The target is a DUF3303 domain-containing protein from Flavobacteriales. Its binding site lies mostly on strands, with contributions from helix and loop residues, and mixes hydrophobic side chains, charged groups and accessible backbone.

Target sequence: MGKVKLIWDFRGPNGKRTAEHHCIHLHDFIKMENRHGEAIKVVEFSEMHAAATMIINEEDVPFMREKLQPHRGQRVE

The starting design is a 92-residue minibinder: MSEYEGMSKKELAEYIWENIVKPYPPLIIFSPKPESLEELVAIIASFAYEGNPEKFKKSFSKKLLEVILKHAKKAKLKKEIVENLEKIIEAQ

Predicted complex (target, then binder):
């Protein structure tokens, strides 16, 4: 089973800060739910667009989509 | 003149999404339709930055990558993302 990068996009001048706060939430969620999530980080695409990202096992995608509402998910290779 | 130069930003985004990105679901598992060309270009540039260059080359022609690069620069995407895209284009 492959791995999936979940992505939360945050736009506007506060995008980076919002992504940072979301990453804190992701760390807490993974601990609370005893789930696997790795490489939780902020990715800056531009000054007006940042994302919080987390890599998970593909089998967990339905659960994570329901609980965390990521905006998009892409296959990791 | 390339087939892309006569398109508006909206037309170009629709064309790329419907004909290139959407038909290749192994790269994207889920995503809302991008609301702008800038959003689509960021998604594509992110795939190129973190993905497998050989699969990426098969999905995107050199001409299309040059158009994506143009818009990535206009959207002021981060330098390392833009430079990676330039590398992929030059390797073709």

All structures and binding effects here come from computation, and only experiments could confirm them.

In the starting model, a short binder strand and its flanking loops hydrogen-bond to target G73 and R75. Binder helix 2 lies against target R11, F45, R72 and Q74, while binder L77, K78 and I81 also gather around F45. Each candidate is made from the running best, initially this design, and compared with it.

P32K leaves computed binding about the same. The binder's loop proline only grazes target H71 and R72, whereas lysine rests against H71 and forms a main-chain hydrogen bond with it. Unlike proline, lysine has a backbone NH to donate, but the added bond brings no evident advantage.

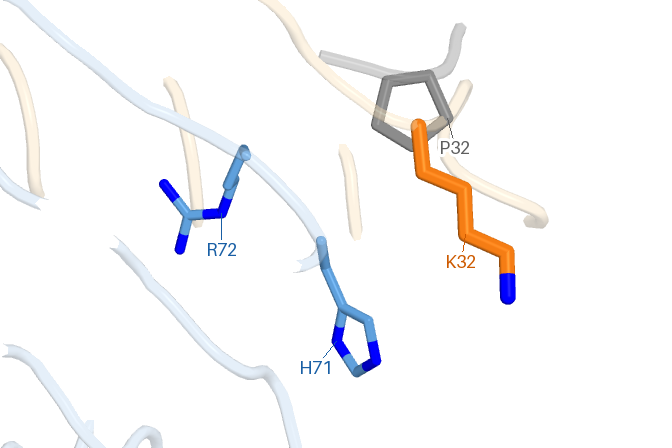
P32K beside target H71 and R72, with the old side chain gray, the new one orange and target residues blue. Each close-up shows one of several predicted models, with close polar atoms joined by dashes; the text counts only contacts that most of the models share.

K55A is predicted to bind about as well as the running best. Alanine removes the salt bridge from binder helix 3 to target E77 and makes no lasting contact itself. The bridge appears dispensable, perhaps because water competes well for both charges.

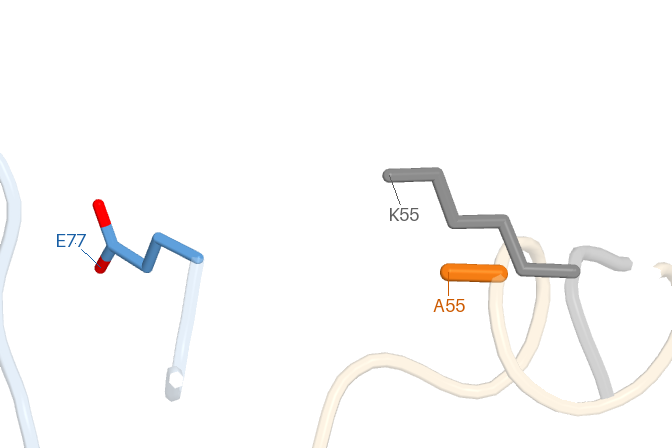
K55A near target E77.

F30Q has essentially no effect on predicted binding. The binder's loop phenylalanine touches target L6, V61, R65 and P70 through G73, while glutamine merely brushes H71. The binder's K55 bridge also disappears. New contacts may compensate: binder I28 reaches target V61, and binder S46 hydrogen-bonds to target R72.

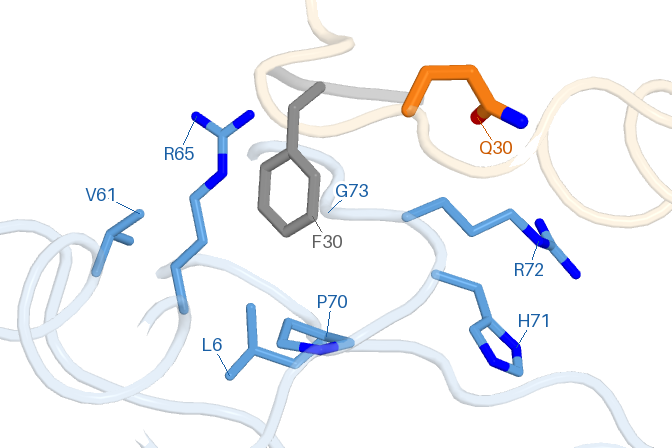
F30Q among target L6, V61, R65 and P70 through G73.

E39P is computed to be neutral. The glutamate in binder helix 2 forms a salt bridge with target R11; proline keeps the contact without the charge, and binder K78 gains contact with target S46. Proline often disrupts helices, but no net cost shows here.

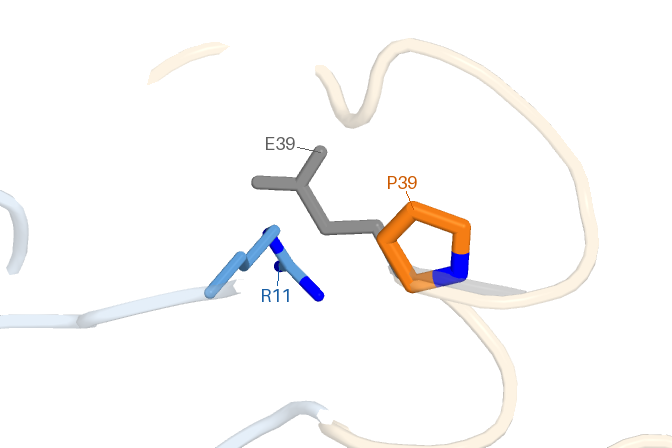
E39P next to target R11.

With E39R+F47V, computed binding holds steady. Binder R39 puts a positive charge beside target R11, replacing attraction with potential repulsion. Binder V47 retains the phenylalanine's contact with target Q74, which binder I29 now also touches. Together with E39P, this suggests that an acid at position 39 is optional.

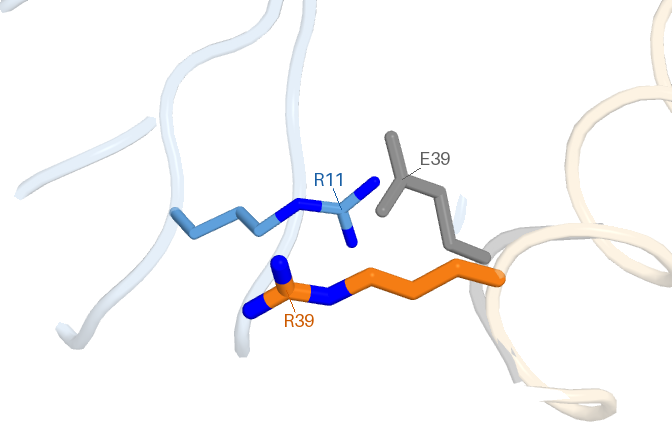
E39R next to target R11.

K78L is expected to be neither a stronger nor a weaker binder. Leucine in this binder loop gives up the salt bridge to target E44, but still lies against E44 and F45, reaches target S46 and preserves the main-chain hydrogen bond with F45. Elsewhere, the binder's K55 bridge is lost.

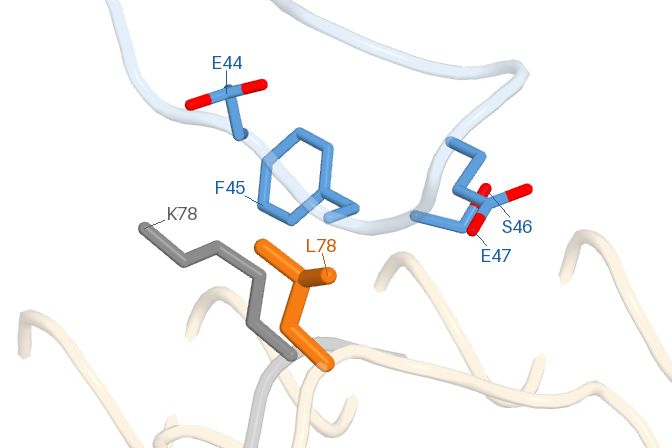
K78L along target E44, F45, S46 and E47.

K78Y leaves the predicted stability of the complex about unchanged. Tyrosine also forfeits the E44 bridge, while extending along target E44 through E47. Lysine, leucine and tyrosine all keep the backbone bond to F45, which may explain the position's tolerance.

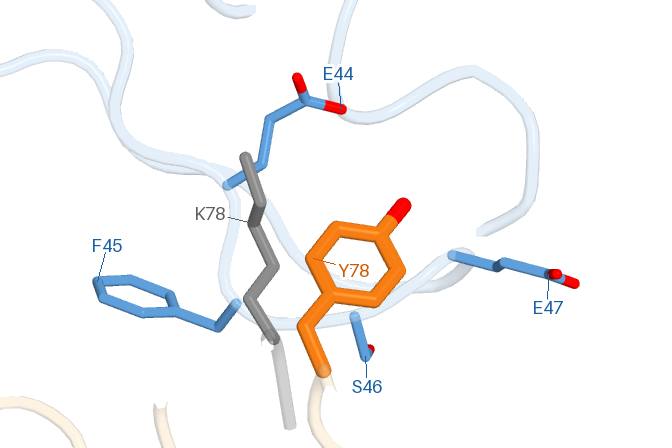
K78Y along target E44, F45, S46 and E47.

E50Q makes no appreciable difference to computed binding. Binder helix 2 loses its salt bridge to target K5, and glutamine only skims that residue and target V43, F45 and T53. New contacts from binder N52 to target E77 and binder K78 to target S46 may offset the loss.

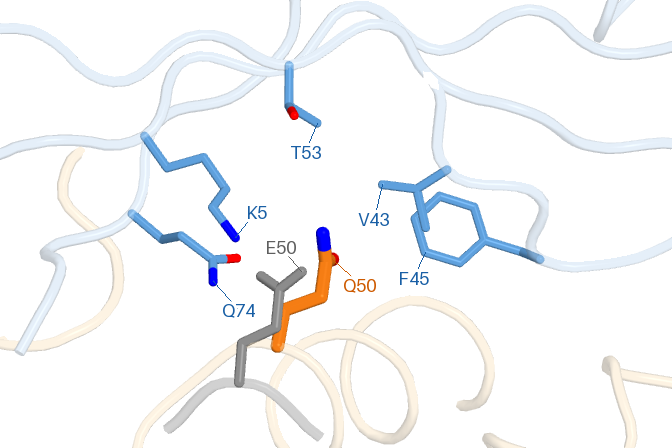
E50Q near target K5, V43, F45, T53 and Q74.

P26D+I43E is predicted to bind much like the starting design, which remains the running best. Binder position 26 loses its backbone hydrogen bond to target R75, and the K55 bridge goes too. Binder E43 leans on target R72 as isoleucine did. Neither acid forms a salt bridge, so proximity to arginine does not guarantee pairing.

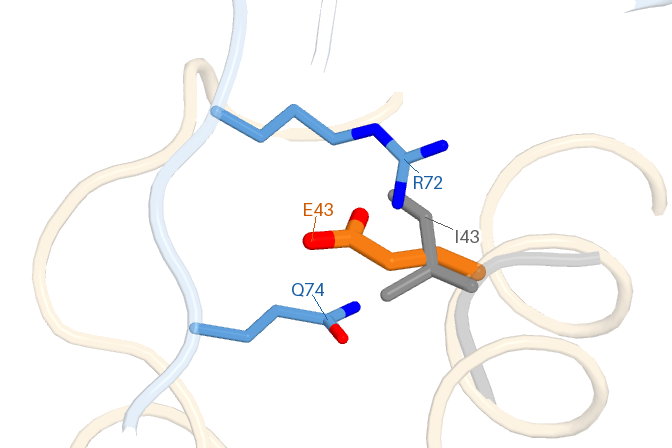
I43E beside target R72 and Q74.

P32K+I81Y is predicted to stabilize the complex greatly and becomes the running best. In binder helix 5, tyrosine replaces isoleucine against target F45, plausibly offering a broader, aromatic surface. Binder K32 now sits near the like charge of target R11. Binder I29 gains contacts with target R65, R72 and G73, while binder F30 withdraws from target L6, R65 and P70. Since P32K alone is neutral, tyrosine is the likelier contributor, but it is not tested alone and the two may cooperate.

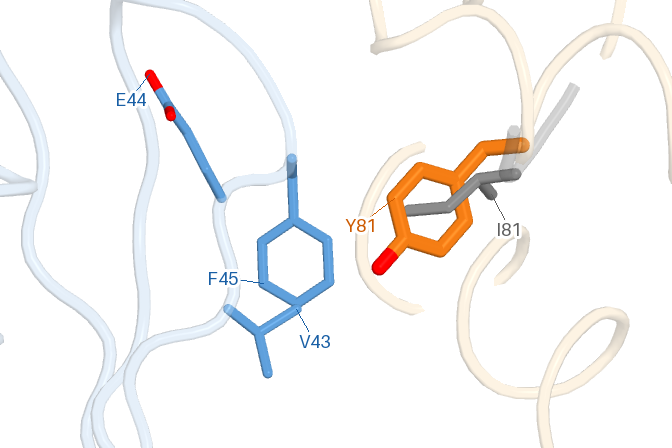
I81Y beside target V43, E44 and F45.

With S46Q, computed binding goes up, and the substitution is carried forward. Both side chains touch target F45 from binder helix 2, but glutamine also hydrogen-bonds to target R72. Its greater reach probably lets it serve both partners. Elsewhere, binder K55 gains contact with target E77, and binder S31 loses a hydrogen bond to the backbone of target P70.

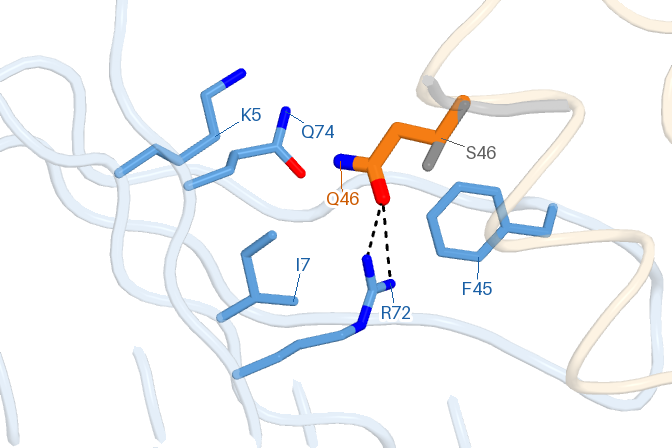
S46Q among target K5, I7, F45, R72 and Q74.

I28Q+N52R is expected to be a much weaker binder and is dropped. In the running best, binder I28 touches target V4 and R75 and pairs with the backbone of G73, the role I29 has in the starting design. Glutamine abandons this for target R72, and binder I29 returns to V4 and R75, as though the strand slips by a residue. Binder P26 also loses its main-chain bond to R75. Binder R52 adds a salt bridge to the asparagine's contact with target E77, without rescuing the pair. Losing a hydrophobic anchor is a plausible cause, though neither substitution is isolated.

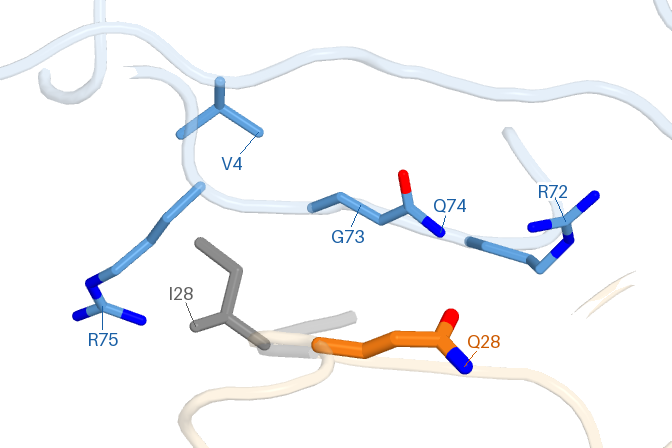
I28Q near target V4 and R72 through R75.

I43G+K78Y is computed to be unfavorable. Glycine nearly eliminates binder position 43's contact with target R72, while binder Y78 keeps the lysine's contacts. Binder I28 again lets go of target V4 and G73. K78Y is neutral in the starting design, so suspicion falls on glycine, which removes a side chain and can loosen a helix, although the background now differs.

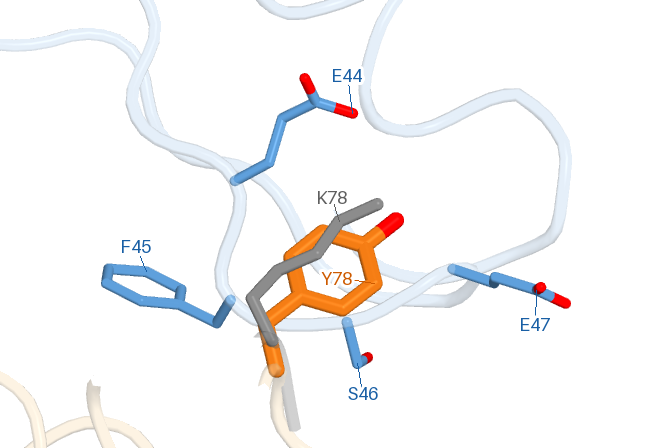
K78Y along target E44, F45, S46 and E47.

Q46N is predicted to bind worse, so glutamine stays. The binder's asparagine still touches target F45 but makes no hydrogen bond to R72. It carries the same amide on a chain one carbon shorter, suggesting that reach matters. The binder strand also reverts toward its starting contacts, with I29 replacing I28 against target V4.

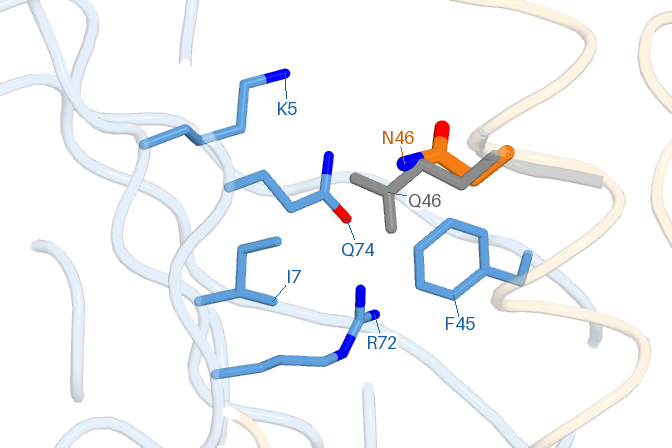
Q46N among target K5, I7, F45, R72 and Q74.

I29V+Y81W is predicted to bind better and becomes the running best. Binder W81 keeps the contact with target F45, extends to V43 and hydrogen-bonds to the backbone of E44, as suits a large ring bearing an NH. Binder V29 gives up isoleucine's contacts with target V61, R65, R72 and G73, only brushing H71. Meanwhile, binder P25, I28 and F30 gain contacts with target R75, G73 and L6, respectively. Either the larger ring or this rearrangement could account for the gain.

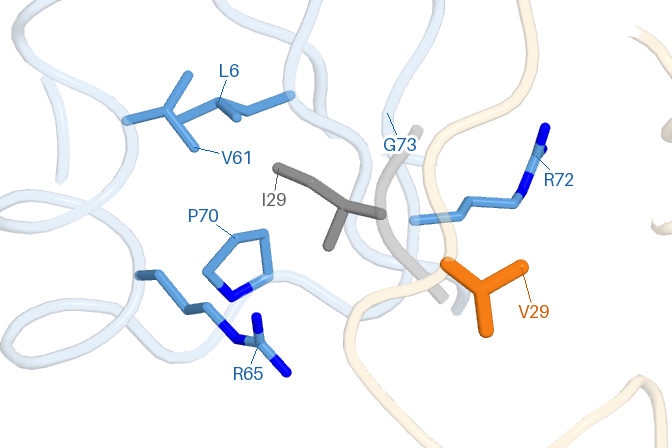
I29V near target L6, V61, R65, P70, R72 and G73.

I28V+W81F is predicted to destabilize the complex greatly and is not kept. Binder V28 loses isoleucine's hold on target V4 and R75, and the backbone pairing with G73 passes to binder V29. Binder F81 still meets target F45, but misses V43 and has no ring NH to offer the E44 backbone. Both regions change together, so their shares of the loss are unknown.

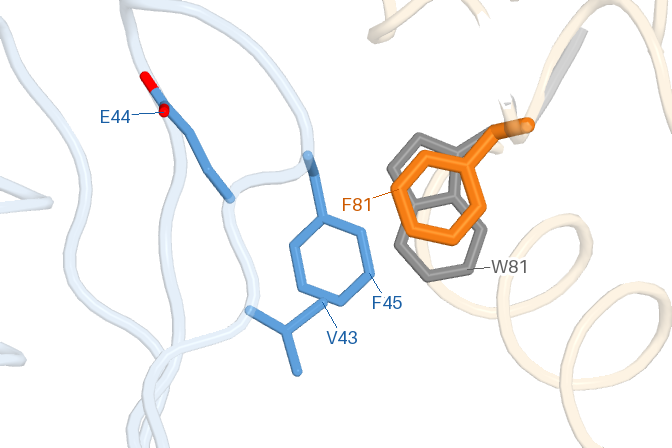
W81F beside target V43, E44 and F45.

The best design overall carries I29V+P32K+S46Q+I81W relative to the start. It is predicted to bind far better than the starting design, and its interface is modelled with confidence.

Final sequence: MSEYEGMSKKELAEYIWENIVKPYPPLIVFSKKPESLEELVAIIAQFAYEGNPEKFKKSFSKKLLEVILKHAKKAKLKKEWVENLEKIIEAQ

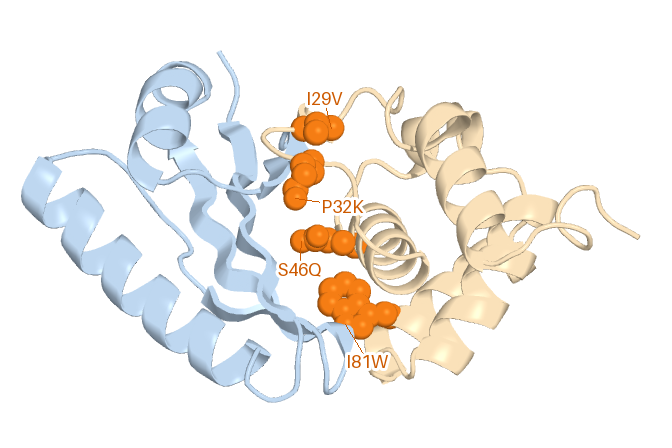
The final complex, with the target pale blue, the binder pale orange and side chains that differ from the start as orange spheres.

Against this target, the predictions favor a large aromatic residue at binder position 81, beside target F45; the best design's tryptophan also reaches V43 and the E44 backbone. At binder position 46 they favor glutamine, long enough to touch F45 while bonding to target R72. They also appear to favor binder I28 against target V4 and R75, with its backbone paired to G73, and a substantial side chain at binder position 43. Of these preferences, only glutamine rests on single substitutions.

Binder position 78 keeps its backbone bond with varied side chains, and F30, despite its broad contacts, is replaceable by glutamine in the starting design. The individual salt bridges tested seem to matter little. The predictions argue against shortening Q46 and, on the evidence of paired substitutions, against a polar or smaller residue at 28, glycine at 43 and phenylalanine in place of W81. Every candidate predicted to bind worse also shifts the binder strand back toward its starting contacts, so keeping I28 seated on the target looks worthwhile.